# Sequence edits in a nanobody designed against the head-tail joining protein

The target was the head-tail joining protein.

Target sequence: MLTPPMLSTHFVKNEVIRRPRKRLVRGRPVQDPPEIYIVEGSFQPVLKSTDTMQLPEGERTKKALKVYTRNHTTLREANEAEDGWDADQFWWKGELYEVVKTASYDMRVLDHVKAMCVRVEGT

Starting nanobody, numbered sequentially along the chain: EVQLVESGGGLVQPGGSLTLSCAASGFISSIYLTAWYRQAPGKKRELVAFIRNDGITRYMDSVKGRFTISRDNAKNSVYLQMNSLRAEDTAVYYCAAYSEGPGPSSWGQGTLVTVSS

Computed backbone of the complex, before any changes:
Amino acid sequence: MLTPPMLSTHFVKNEVIRRPRKRLVRGRPVQDPPEIYIVEGSFQPVLKSTDTMQLPEGERTKKALKVYTRNHTTLREANEAEDGWDADQFWWKGELYEVVKTASYDMRVLDHVKAMCVRVEGT
Amino acid sequence: EVQLVESGGGLVQPGGSLTLSCAASGFISSIYLTAWYRQAPGKKRELVAFIRNDGITRYMDSVKGRFTISRDNAKNSVYLQMNSLRAEDTAVYYCAAYSEGPGPSSWGQGTLVTVSS
């Protein structure tokens, strides 16, 4: 391809709102408070059709970011297990984004974890 | 290492206003953002608002429109202006400094806000 990924260029800190999932305990909703998690990441707009196709099919029309994190920091997609969690959210250039997919097998020593993120509608 | 000291808590009636302060000292250049948390009796500590070192602010929905976070760099202090206070805002308020990683690098000791008629 004519444009390489931005993996080697610019990593910045960003704050992530890490959200526990609302769950039922004896029929009552329970929501643990969200937490701040500071990541170091490269936040790259998804502009090319080859990158857009990496998004889940239902997300391909949304404004999106491809994010690489480092220094043992990562982003989390939603986990539907009983003790699971809602996807991480963060702001980027004034817009709220949510993680839709991570490359969990792509964990490498210290350098990169990849996440695909889309803008949250109504933001 | 960063030290944080909160002040400004007190007793206030519903609908009233109060300003909290968080004074920072030590290695303050390491701070990426400063957050206010609160903990009501019997509840988990919850995020309220934060301000980044570049001035960007964010608020949780429960306080948006009523609380304002700001910073005075000359005094190395962060403020939480609380307006239209409600009984559910009663809590110990803590400031926390974040530099990197999964949690705050420093906490203040807390300051109590009681909203009661």

All structures and outcomes described here came from computational prediction, and none was measured.

## 1. Tyr32Glu and Phe50Pro

With Tyr32Glu and Phe50Pro, the predicted association with the target deteriorated sharply. Binder Tyr32, in CDR1, had hydrogen-bonded to target Glu15 and the Lys13 backbone, while Phe50, in CDR2, had rested against target Glu15 and Ile36. The mutant could not be placed reliably. Charge repulsion from Glu15 and backbone strain from proline were both plausible causes. The starting sequence remained the working design.

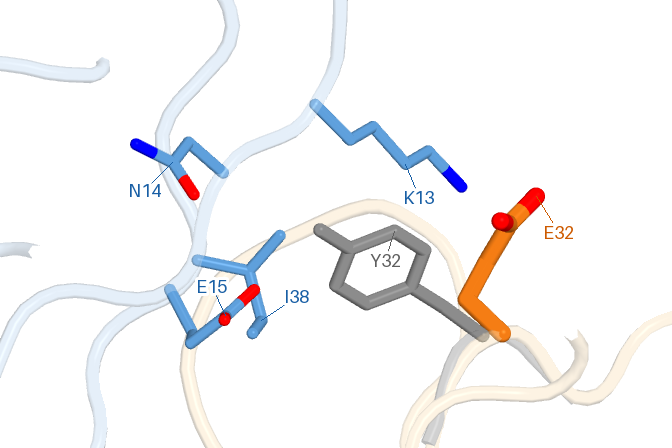
Tyr32Glu overlaid on the earlier pose, with the old side chain in gray, the new one in orange, and target Lys13, Asn14, Glu15 and Ile38 in blue. Only one of the repeated predictions is pictured each time, with dashes for its possible hydrogen bonds; the discussion ignores those that don't recur across predictions.

## 2. Phe50Leu and Arg52Gly

With Phe50Leu and Arg52Gly, the binder was predicted to hold the target far less firmly. Both CDR2 residues had touched target Glu15, Arg52 through a salt bridge. No dependable complex emerged, perhaps because the smaller residues left that glutamate poorly covered, and neither edit was kept.

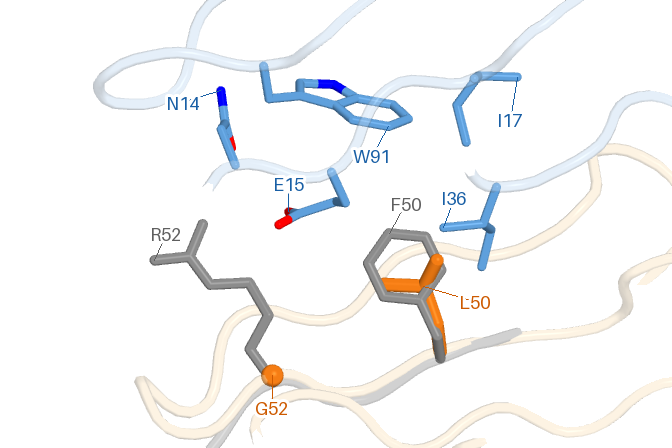
Phe50Leu and Arg52Gly overlaid on the earlier pose, with target Glu15, Ile17, Ile36 and Trp91.

## 3. Arg52Tyr

In the Arg52Tyr mutant, modelled binding was much weaker than in the working design. Tyrosine could not reproduce the salt bridge to target Glu15, and its rigid ring may have fitted badly where a flexible chain had lain. The binding geometry was uncertain, and arginine stayed.

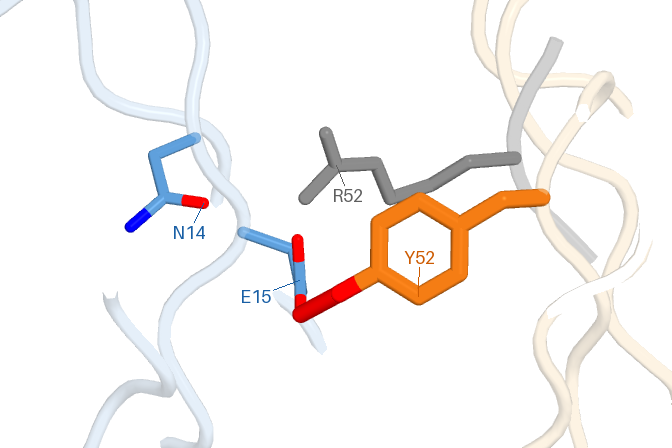
Arg52Tyr beside target Asn14 and Glu15.

## 4. Ser99Lys

According to the model, Ser99Lys probably left recognition of the target intact. Serine and lysine at this CDR3 position made the same backbone hydrogen bond to target Lys13. A main-chain contact can survive a change of side chain, which likely explained the tolerance. The edit was not adopted.

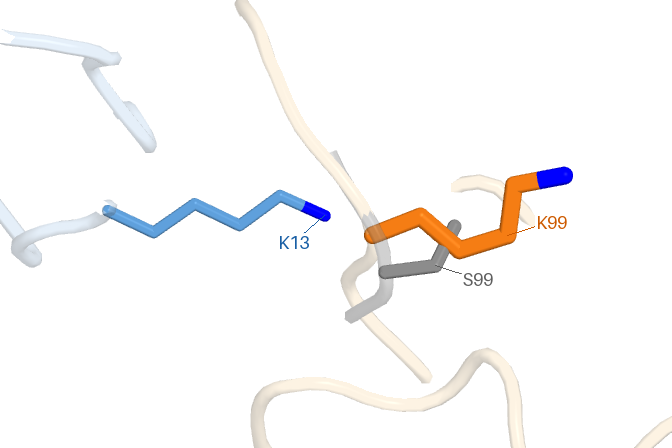
Ser99Lys beside target Lys13.

## 5. Tyr32Trp and Leu33Ile

Tyr32Trp with Leu33Ile diminished the computed affinity relative to the working design. Tryptophan still lay against target Lys13, Asn14 and Ile38, but lacked the tyrosine's hydrogen bonds. Isoleucine, which branches closer to the backbone than leucine, kept the contact with target Glu15 but no longer reached Ile36. Either loss in CDR1 could have mattered, and the pair was discarded.

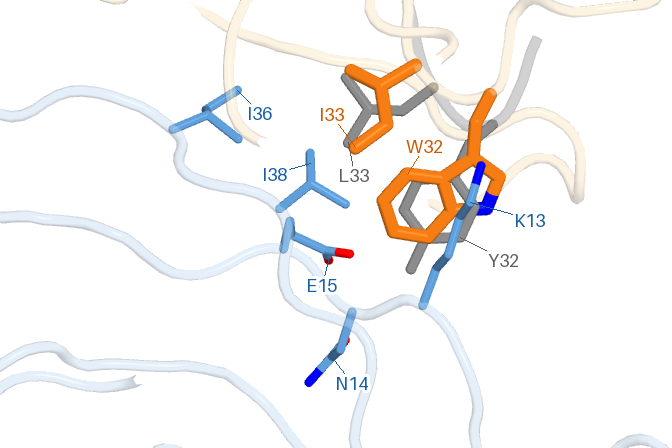
Tyr32Trp and Leu33Ile with target Lys13, Asn14, Glu15, Ile36 and Ile38.

## 6. Leu33Tyr

Following Leu33Tyr, predicted binding was greatly reduced. Leucine had sat against target Glu15 and Ile36, whereas the mutant found no convincing placement. The space was probably too tight for an aromatic ring, and leucine was retained.

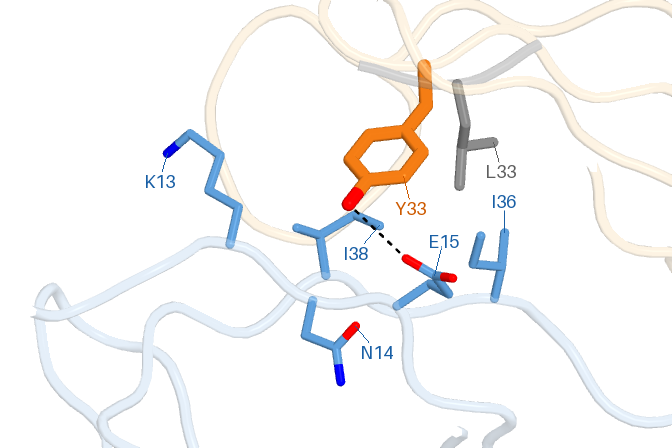
Leu33Tyr with target Lys13, Asn14, Glu15, Ile36 and Ile38.

## 7. Glu100Gln and Pro102Gly

With Glu100Gln and Pro102Gly, the modelled association improved. In CDR3, residue 100 only grazed target Lys13 and Ile38, both before and after. Pro102 had leaned on target Tyr37, while Gly102 formed a main-chain hydrogen bond with the backbone of target Ile38. Glycine has the amide hydrogen that proline lacks and much more conformational freedom, either of which could have helped the loop pair with the target strand. The edits were not tested separately, however, and both entered the working design.

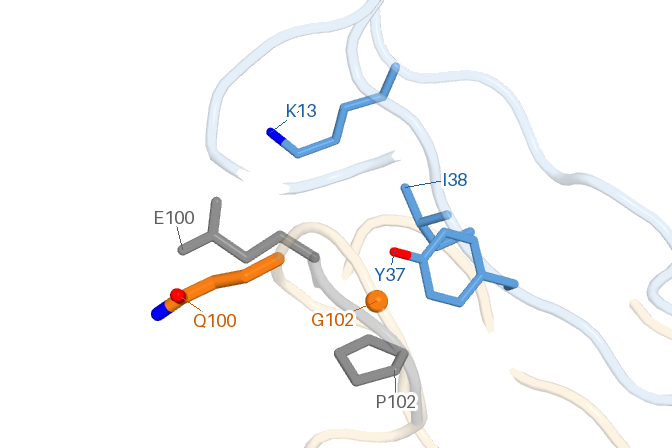
Pro102Gly and Glu100Gln with target Lys13, Tyr37 and Ile38.

## 8. Tyr98Glu

With Tyr98Glu, the binder was expected to grip the target much less firmly. In the working design, this CDR3 tyrosine covered target Ile36 and Ile38 and hydrogen-bonded to the Ile36 backbone. The mutant gave no trustworthy structure and was rejected. A carboxylate, which is costly to remove from water, was presumably a poor partner for these hydrophobic side chains.

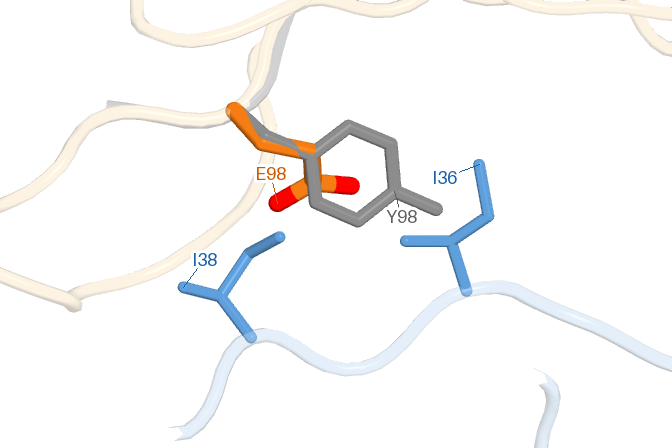
Tyr98Glu overlaid on the earlier pose, with target Ile36 and Ile38.

## 9. Arg52His and Gly102Asn

In the mutant carrying Arg52His and Gly102Asn, computed binding was far weaker than in the working design. Histidine, shorter and mostly uncharged, scarcely reached target Glu15, and the salt bridge disappeared. Asn102 contacted and hydrogen-bonded to target Tyr37 in place of the backbone pairing with Ile38. Binder Tyr98 also lost its hydrogen bond to target Ile36. The new contact apparently could not offset these losses, and both edits were dropped.

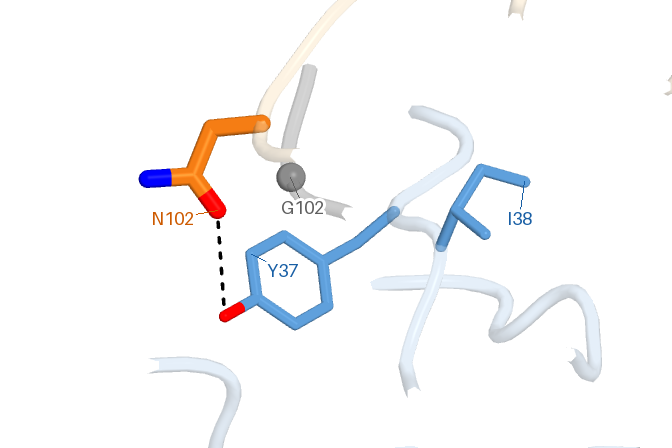
Gly102Asn beside target Tyr37 and Ile38.

## 10. Arg52Tyr in the Gln100, Gly102 background

According to the model, Arg52Tyr probably impaired recognition severely in this background too. The salt bridge to target Glu15 was again forfeited, and the binder's position could not be established. The repetition suggested a local mismatch that the altered CDR3 could not rescue. The working design was unchanged.

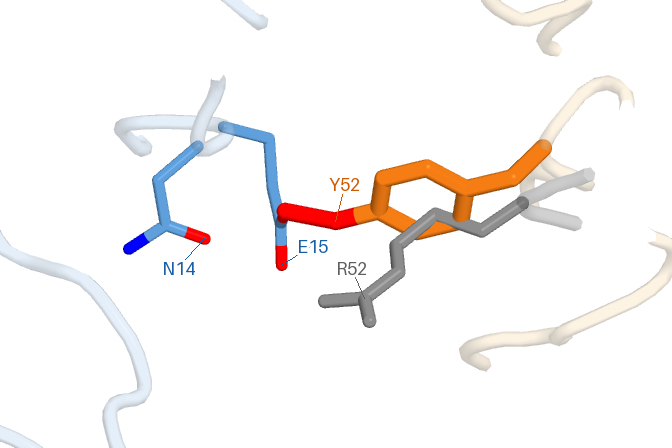
Arg52Tyr with target Asn14 and Glu15.

## 11. Arg52Asn

Arg52Asn improved the predicted affinity over the working design. Asparagine stayed in contact with target Glu15 and replaced the salt bridge with a hydrogen bond, so a positive charge was not required here. A compact amide may have satisfied the carboxylate without the cost of immobilizing a long arginine, and with better geometry than the histidine or tyrosine rings. Elsewhere, binder Lys44 exchanged its contact with target Pro33 for one with Arg23, and binder Leu33 lost a contact with target Ile38. The edit was carried forward.

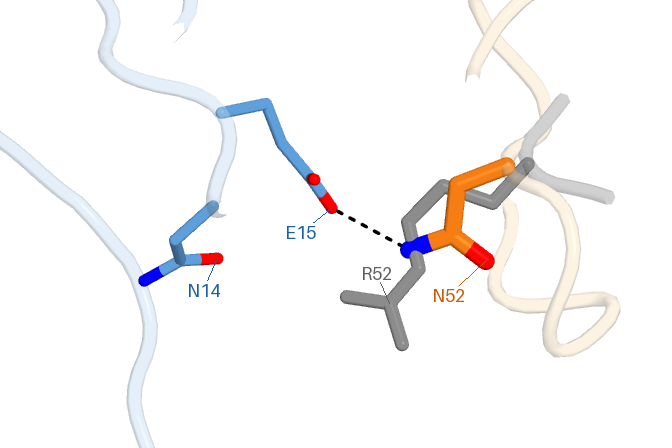
Arg52Asn beside target Asn14 and Glu15.

## 12. Gly101Arg and Gly102Tyr

Following Gly101Arg and Gly102Tyr, modelled binding fell steeply. Gly101 had only brushed the target, whereas Arg101 touched target Thr73, formed a salt bridge with Glu40 and paired with the Ile38 backbone. Tyr102 gave up the glycine's bond to Ile38 and lay against target Tyr37. Meanwhile, binder Tyr32 and the binder's own Tyr37 lost their hydrogen bonds to the target backbone at Lys13 and Ile36, respectively. The bulkier loop seemed to gain local contacts at the expense of the wider fit, and it was not kept.

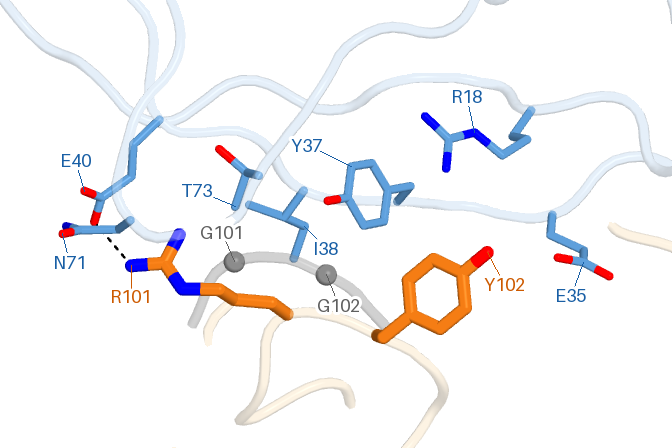
Gly101Arg and Gly102Tyr with target residues including Tyr37, Ile38, Glu40 and Thr73.

## 13. Arg58Lys and Gly102Asp

With Arg58Lys and Gly102Asp, the computed association deteriorated badly. Arg58, in CDR2, had lain against target Trp91, and lysine lacks the flat guanidinium group that suits an indole ring. Aspartate may also have disturbed the backbone pairing of residue 102 with target Ile38. Without a reliable structure, neither explanation could be checked, and the mutant was set aside.

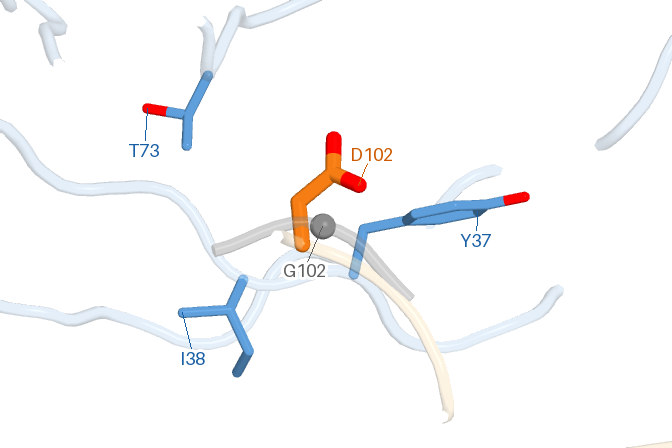
Gly102Asp with target Tyr37, Ile38 and Thr73.

## 14. Leu33Ala and Tyr98Glu

With Leu33Ala and Tyr98Glu, the binder's predicted hold on the target was far looser. Both original side chains had covered target Ile36, and no credible arrangement was found without them. Because Tyr98Glu alone had already been very damaging, the result said little about alanine at position 33. Neither edit was retained.

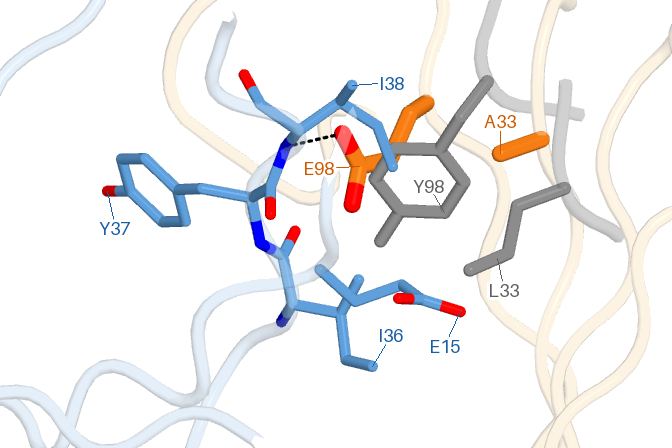
Tyr98Glu and Leu33Ala with target Glu15, Ile36, Tyr37 and Ile38.

## 15. Tyr98Gln and Gly103Lys

In the mutant combining Tyr98Gln and Gly103Lys, binding was predicted to be weaker than in the working design. Glutamine preserved the hydrogen bond to the target Ile36 backbone but not the ring's packing against Ile36 and Ile38. Lys103 reached target Glu35, where glycine had merely skimmed target Tyr37. The binder also shifted: its Tyr37 engaged target Pro33 and Pro34, while its Tyr32 left target Lys13 and its Leu33 left target Glu15. This was consistent with a need for the ring at position 98, although the lysine may have contributed. The working design stood.

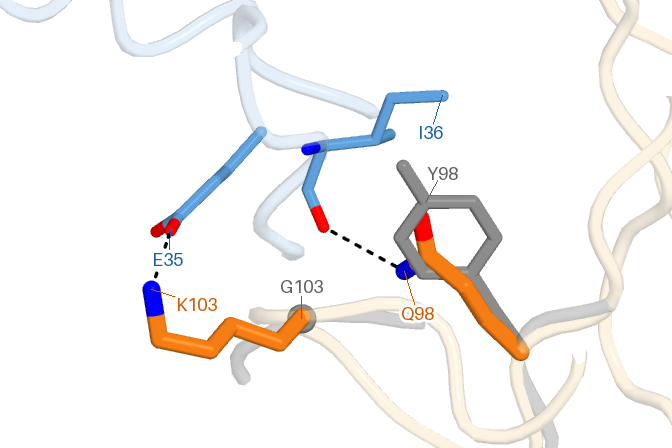
Tyr98Gln and Gly103Lys with target Glu35 and Ile36, the earlier binder overlaid on the new pose.

## 16. Asn52Arg and Gly102Ser

According to the model, Asn52Arg with Gly102Ser probably impaired recognition. Arg52 restored the salt bridge to target Glu15, and binder Lys44 gained one with target Asp32. Ser102, however, rested on target Tyr37 instead of pairing with Ile38, and binder Tyr37 and Tyr98 lost their hydrogen bonds to the target Ile36 backbone. The added charge pairs apparently did not compensate, and the edits were rejected.

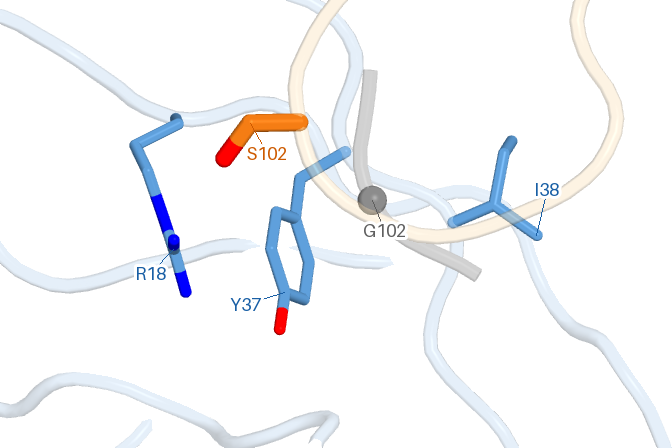
Gly102Ser with target Arg18, Tyr37 and Ile38.

## The final design and the target's preferences

The best design carried Arg52Asn, Glu100Gln and Pro102Gly. It was predicted to bind better than the starting nanobody, and its interface was modelled with confidence.

Final sequence: EVQLVESGGGLVQPGGSLTLSCAASGFISSIYLTAWYRQAPGKKRELVAFINNDGITRYMDSVKGRFTISRDNAKNSVYLQMNSLRAEDTAVYYCAAYSQGGGPSSWGQGTLVTVSS

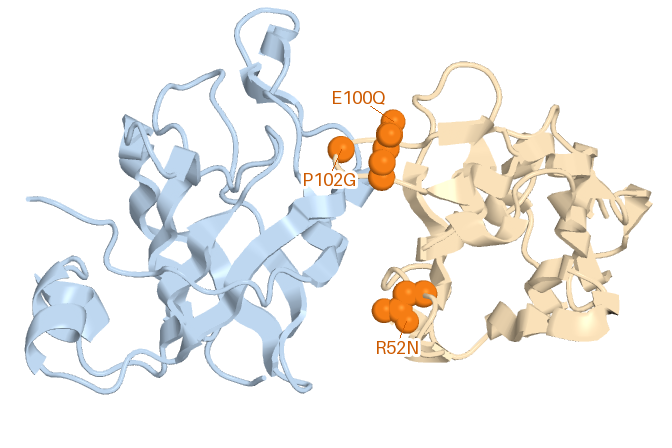
The final complex, with the target in pale blue, the binder in pale orange, and side chains that differ from the start as orange spheres.

The predictions favored a binder that covered target Ile36 and Ile38 with aromatic and aliphatic side chains, supplied here by Tyr32, Leu33, Leu47, Phe50 and Tyr98. They also favored hydrogen bonds to the target backbone, from binder Tyr32 to Lys13, from binder Tyr37 and Tyr98 to Ile36, and from binder Gly102 to Ile38. Target Glu15 was best served by the neutral donors Tyr32 and Asn52. Binder Arg58 lay against target Trp91, though its importance was never isolated, and position 99 tolerated lysine.

The clearest choices to avoid in the binder were tyrosine at 33 or 52 and glutamate at 98. Every mutant that replaced Gly102 also fared worse, although each carried a second edit. Overall, the predictions preferred a close fit along the target's strands to extra salt bridges that came with the loss of backbone hydrogen bonds.